Student: The target is protein ApaG from Alphaproteobacteria: MSDAPEPIHVHVTTRYLAERSDPDHGRYAFSYTVEIRNDGKRPFQLLRRHWLVESDNGHKQEVSGEGVIGQQPRLEPGHSFRYSSWTLLQTPTGHMRGRYYWVDDQGNGFWAPVPPFFFEVPGTRVLN

The starting minibinder is: NAFLEALLPLAKEAAKRGDEEKKREIKRIAKYVLRQNPGDKEIWWRVIEIFRALGALLSVDDVQ

Backbone model:
Amino acid sequence: MSDAPEPIHVHVTTRYLAERSDPDHGRYAFSYTVEIRNDGKRPFQLLRRHWLVESDNGHKQEVSGEGVIGQQPRLEPGHSFRYSSWTLLQTPTGHMRGRYYWVDDQGNGFWAPVPPFFFEVPGTRVLN
Amino acid sequence: NAFLEALLPLAKEAAKRGDEEKKREIKRIAKYVLRQNPGDKEIWWRVIEIFRALGALLSVDDVQ
């Protein structure tokens, strides 16, 4: 029997939303779009998620709960799931990171990390 | 919106207690208010704050 890795690949893109932001009051709105692809050989179901959102002034927000956008998608081998949601920052730059809790078709659960992804108001880059 | 301002403490309490039925009710109400006020930025911010307090993600589709 083979114990092959069960790769779930997560790709995130972000977009600044000037029309919903209010920089004069420290309100910077972004959307993010998550694409999750199951490159493994077994189905997995996303049950929970944990997010940490950090503005560059050190303000932190933790969000944990069941599913994503009210869904607990089941990903068959080779299939993808895509969703978008919002992130609010107090600064023009910041980042988000976290993890998803998955269960396979044998009932085994595990947390898979999502590497940090960054938010930036266009033109805010600071070179060091 | 005074209604959403009153809803936020209830969301925080429901989340603290793990009251899943109340959390679902609050999400439904907040989304309803948002859909009735699609151009109102303050309502949008308040609804996102409520969802965050509940540990929930507001879908982009719920605003469009």

Every structure and binding effect here is computed, and none is measured.

The first mutant carries W44Y, A56Y and L58V. Binder W44 rests against target R20, A29, W86 and L88, A56 grazes target R49 and V63, and L58 contacts target S85 and W86. Would it lose grip?

Tutor: Yes, its predicted grip loosens greatly. No reliable pose emerges, so contacts cannot show which substitution is responsible.

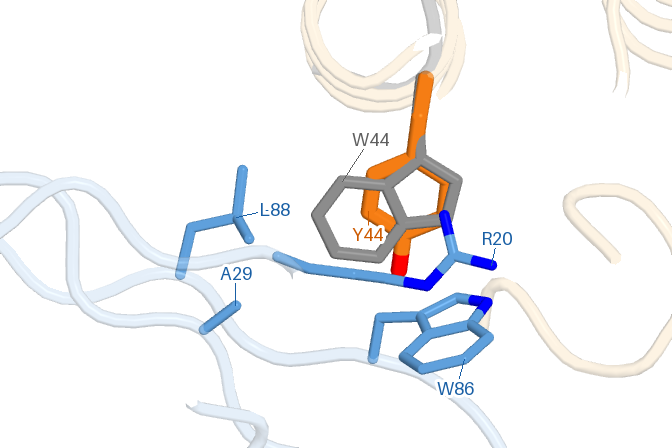
W44Y overlaid on the earlier pose, with the old side chain gray, the new one orange, and target R20, A29, W86 and L88 blue. Here and below, any dashes link polar atoms that lie close in one sampled model; the text goes by what most predictions agree on, which may be fewer bonds.

Student: Binder loop residue L58 leans on target W86 and hydrogen-bonds through its backbone to S85. What is the net effect of L58K alone?

Tutor: A large net loss in predicted binding, with no trustworthy placement. A charged lysine probably replaces leucine poorly against an aromatic ring.

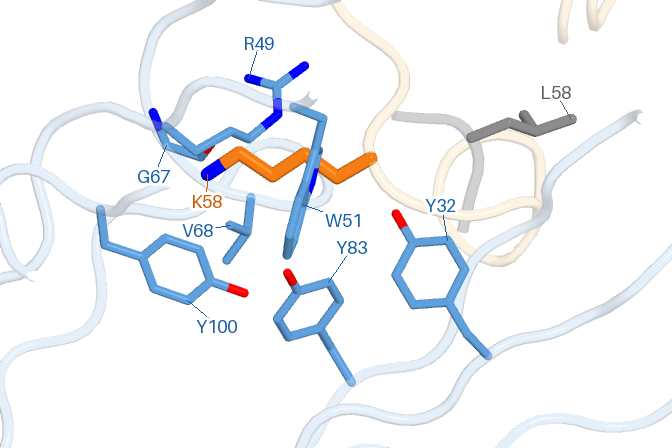
L58K overlaid on the earlier pose, near target Y32, R49, W51 and Y83.

Student: Binder E42 forms a salt bridge with target R27, R52 contacts target Q61 and V63, and V60 lies along target S84 to W86. Is E42T with R52K and V60I worth pursuing?

Tutor: No, it is predicted to bind worse. Its pose is too uncertain to explain why.

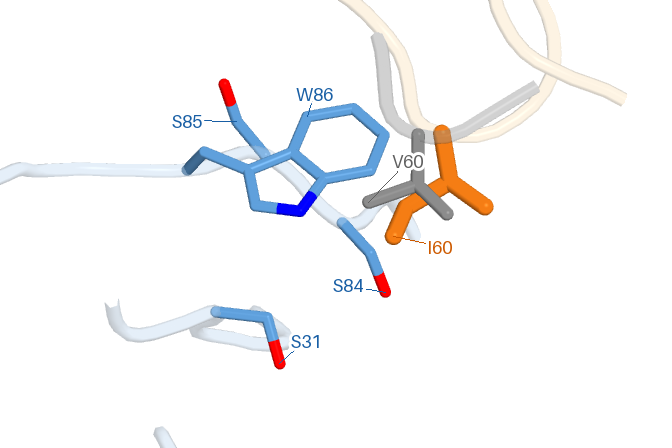
V60I beside target S31, S84, S85 and W86.

Student: What impact do W45L and A56D have? Binder W45 hydrogen-bonds to the target's R20 backbone and covers its R27 and L88, while A56 makes only glancing contact.

Tutor: Computed binding strength falls sharply, and the binder finds no convincing position. Either the lost ring or the added charge could contribute.

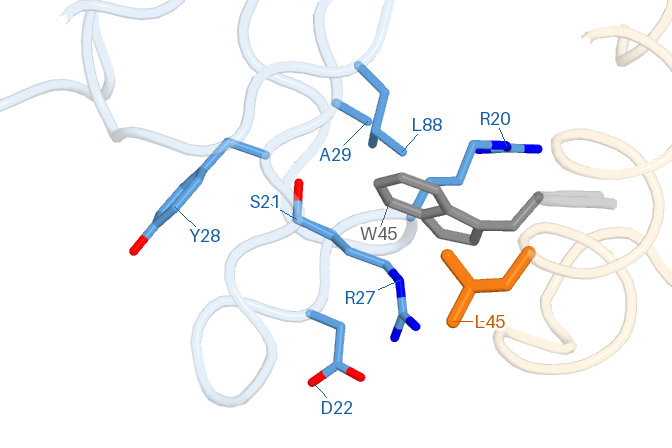
W45L near target R20, R27 and L88.

Student: How do you rate W44F with L57E? Binder W44 touches target R20, A29, W86 and L88, and loop residue L57 sits among target R49, W51, V68, I69 and Y83.

Tutor: Most likely positive for predicted affinity, and this becomes the baseline. F44 keeps the contacts with target R20 and W86. E57 forms a salt bridge with target R49 and hydrogen-bonds to Y32, W51, Y83 and the I69 backbone. This pocket offers polar groups that leucine cannot satisfy, which plausibly favors glutamate, though neither substitution is tested alone.

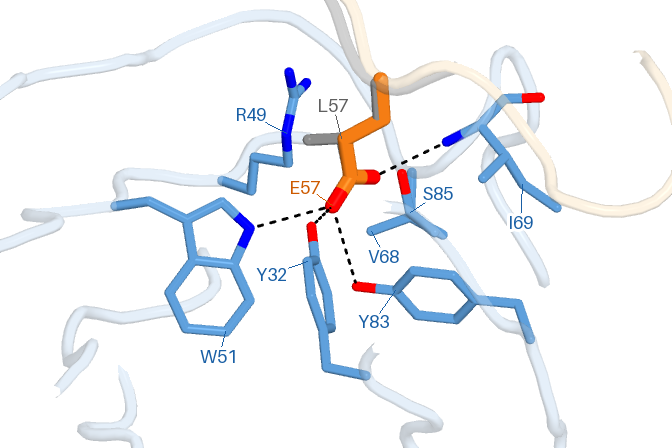
L57E among target Y32, R49, W51, I69 and Y83.

Student: Binder W45 now touches target R27, Y28 and L88, and still bonds to the R20 backbone. Does W45I make a better binder?

Tutor: No, the prediction is a worse one. Isoleucine keeps target R27 and L88 but loses Y28 and the hydrogen bond, which probably matters in this setting.

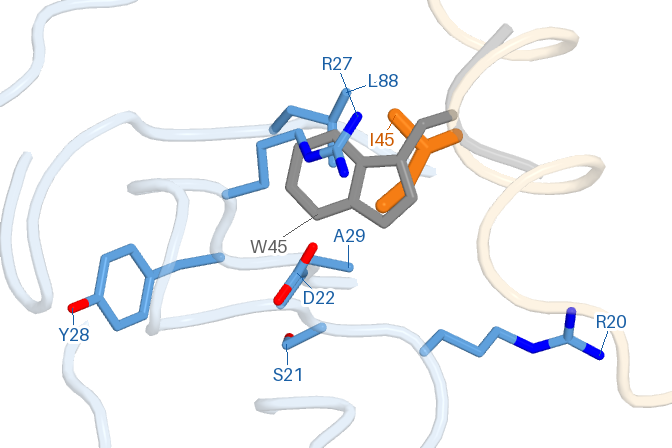
W45I near target R20, R27, Y28 and L88.

Student: Binder E57 holds that polar network, and the binder's V63 rests on target W86. Would E57W with V63D lose grip?

Tutor: Yes, the modelled grip is far looser, with no dependable pose. Tryptophan cannot make the salt bridge and may crowd the pocket, while aspartate may suit target W86 poorly.

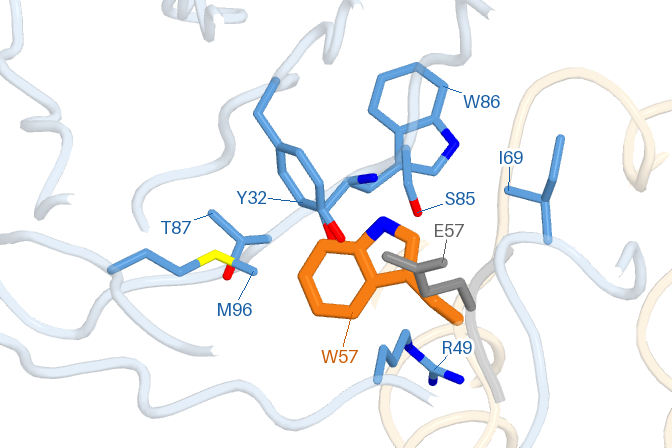
E57W overlaid on the earlier pose, near target Y32, R49, I69 and S85.

Student: R52, in the binder's third helix, lies against target Q61 and hydrogen-bonds to it. What is the net effect of R52G?

Tutor: A net loss in predicted binding. Glycine scarcely reaches target Q61 or V63, and its flexibility may also weaken the helix.

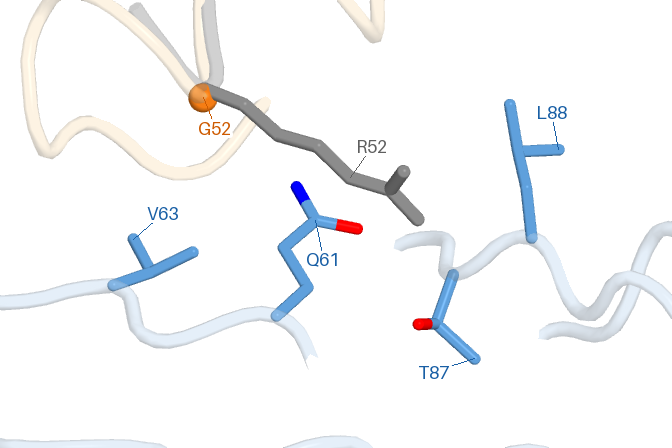
R52G near target Q61, V63, T87 and L88.

Student: Binder I48 sits against target W86 and L88, and binder V63 also touches that tryptophan. Is I48M with V63E worth pursuing?

Tutor: No, it is expected to bind worse. M48 adds contact with target T87, and E63 trades target W86 for a salt bridge with R20. Those gains may not repay the lost nonpolar cover or methionine's flexibility.

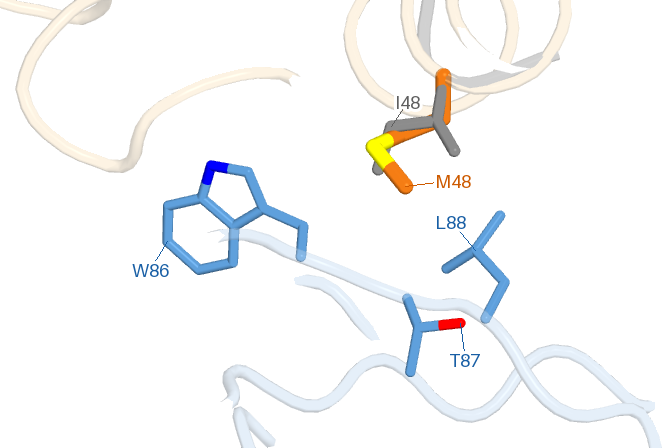
I48M beside target W86, T87 and L88.

Student: Binder loop residue P38 just brushes target R20, while F44 lies against target R20 and W86. What impact do P38W and F44I have?

Tutor: Predicted binding strength drops steeply, and the pose becomes uncertain. Position 44 may need a flat ring, although the bulky W38 could also be responsible.

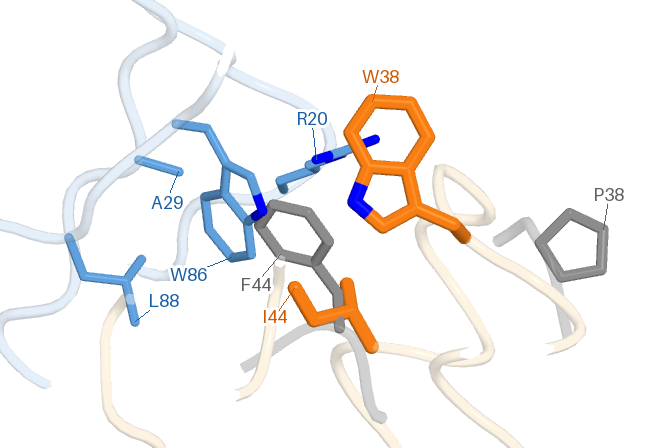
F44I and P38W with target R20, A29, W86 and L88.

Student: How do you rate E42L, W45I and R52E together? Binder E42 pairs with target R27, W45 bonds to the target's R20 backbone, and R52 bonds to target Q61.

Tutor: Strongly positive for predicted affinity, so all three join the baseline. L42 rests on target D22, and I45 fits against target S21, D22, R27 and L88. E52 touches target V63 and hydrogen-bonds to T87. Binder I48, E49 and E57 also gain contacts with target T87, L88 and S85, respectively.

The helix may settle differently against the target. Since W45I alone is unfavorable, its effect may depend on its neighbors, or they may simply outweigh it.

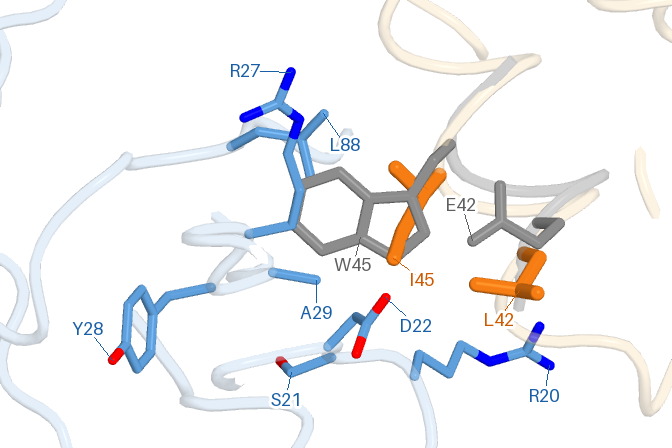
W45I and E42L near target S21, D22, R27 and L88.

Student: Binder S59 touches target I69, and V60 lies along target S84 to W86, bonding backbone to backbone with S84. Does S59A with V60I make a better binder?

Tutor: No, a far worse one by prediction. A59 still touches target I69, but I60 loses the S84 bond and the S85 contact. The loop may shift, through either the added bulk or the missing serine hydroxyl.

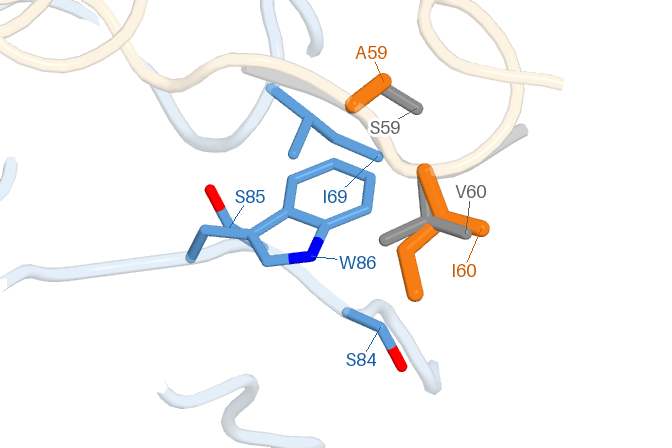
V60I and S59A beside target I69, S84, S85 and W86.

Student: Binder loop residue D61 has no lasting contact with the target. Would D61E lose grip?

Tutor: No, the predicted grip tightens, and D61E enters the baseline. E61 makes no lasting contact either, and binder V60 eases off target S84. The contacts do not explain this gain.

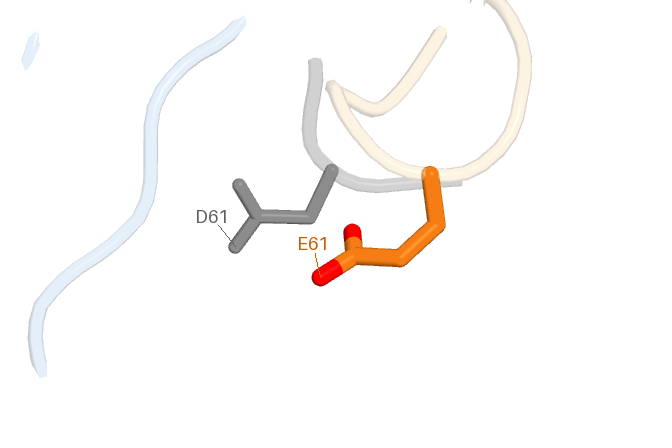
D61E, with no target residue close enough to draw.

Student: Binder E52 contacts target V63 and T87, and the G55 backbone bonds to target R49. What is the net effect of E52H with G55T?

Tutor: A large net loss in computed binding. H52 hydrogen-bonds to target Q61 and the W86 backbone, and T55 adds a bond to the target's S64 backbone. However, binder E57 loses its hold on target Y83 and S85. The new bonds seem to come at that pocket's expense, perhaps because threonine restricts the loop.

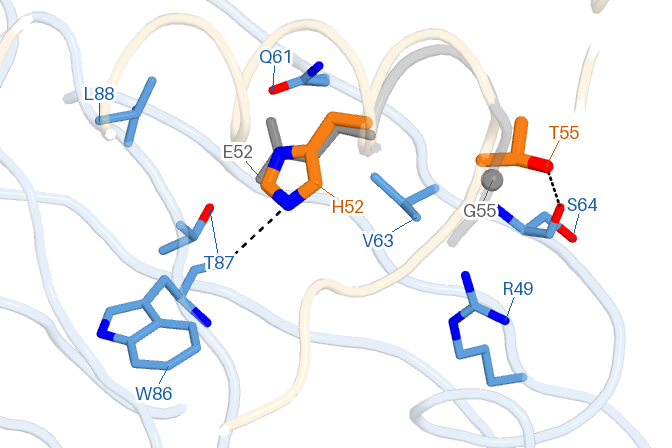
E52H and G55T near target R49, Q61, S64, W86 and T87.

Student: Binder F44 meets target R20 and W86, I45 meets target S21, D22, R27 and L88, and V60 now only skims target S84 and W86. Is F44Q with I45W and V60P worth pursuing?

Tutor: No, it is predicted to bind far worse, without a credible pose. The lost ring at 44, the restored bulk at 45 or proline's rigid backbone could each contribute.

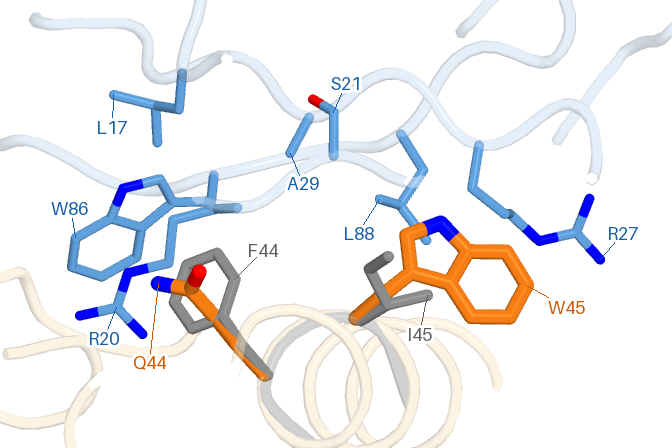
I45W and F44Q overlaid on the earlier pose, near target R20, R27, W86 and L88.

Student: Binder L42 rests on target D22. What impact does L42H have?

Tutor: Predicted binding strength is about the same, so the baseline keeps leucine. Histidine hardly reaches target D22, suggesting that this contact contributes little.

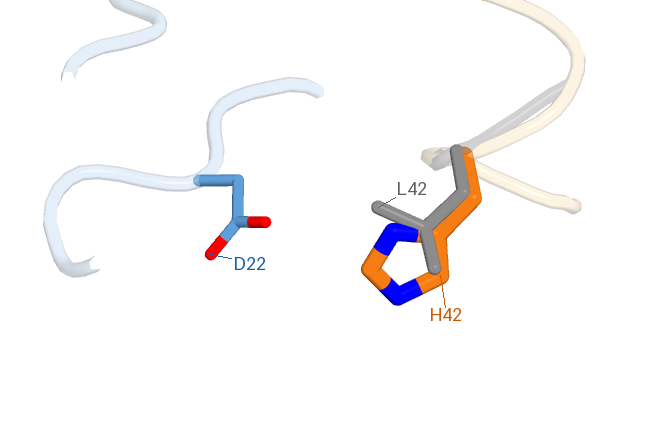
L42H beside target D22.

Student: Binder K41 lies along target R20 and hydrogen-bonds to the S21 backbone. How do you rate K41Q?

Tutor: Strongly negative for predicted affinity, with no reliable placement. Shorter, neutral glutamine probably cannot reproduce lysine's hold on this target loop.

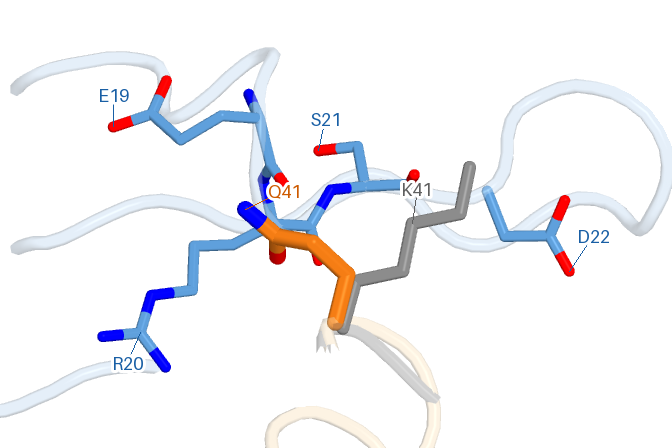
K41Q overlaid on the earlier pose, near target E19, R20, S21 and D22.

Student: Which design is best overall?

Tutor: The baseline carrying E42L, W44F, W45I, R52E, L57E and D61E, which is predicted to bind far better than the start: NAFLEALLPLAKEAAKRGDEEKKREIKRIAKYVLRQNPGDKLIFIRVIEIFEALGAELSVEDVQ

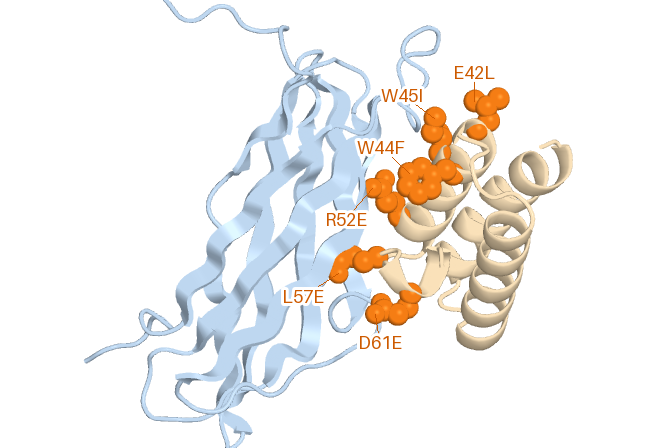
The final complex, with the target pale blue, the binder pale orange and the substituted side chains as orange spheres.

Student: What does this target want from a binder?

Tutor: In the binder's third helix, the predictions favor lysine at 41 against target R20 and S21, phenylalanine at 44 against R20 and W86, and isoleucines at 45 and 48 around target L88. Isoleucine at 45 is favored only alongside the changes at 42 and 52, although 42 also tolerates histidine. Glutamates at 49 and 52 meet target R27 and T87, respectively.

In the binder's following loop, they favor glycine at 55, glutamate at 57 for the target's Y32, R49, W51 and Y83 pocket, and nonpolar residues at 58 and 63 against target W86. Keeping binder S59 and V60 looks prudent, and E61 helps for unclear reasons.

They argue against glutamine at 41, glycine at 52 and lysine at 58. Less directly, the combined mutants warn against removing the ring at 44, putting an acid at binder position 63, or gaining hydrogen bonds elsewhere while disturbing E57.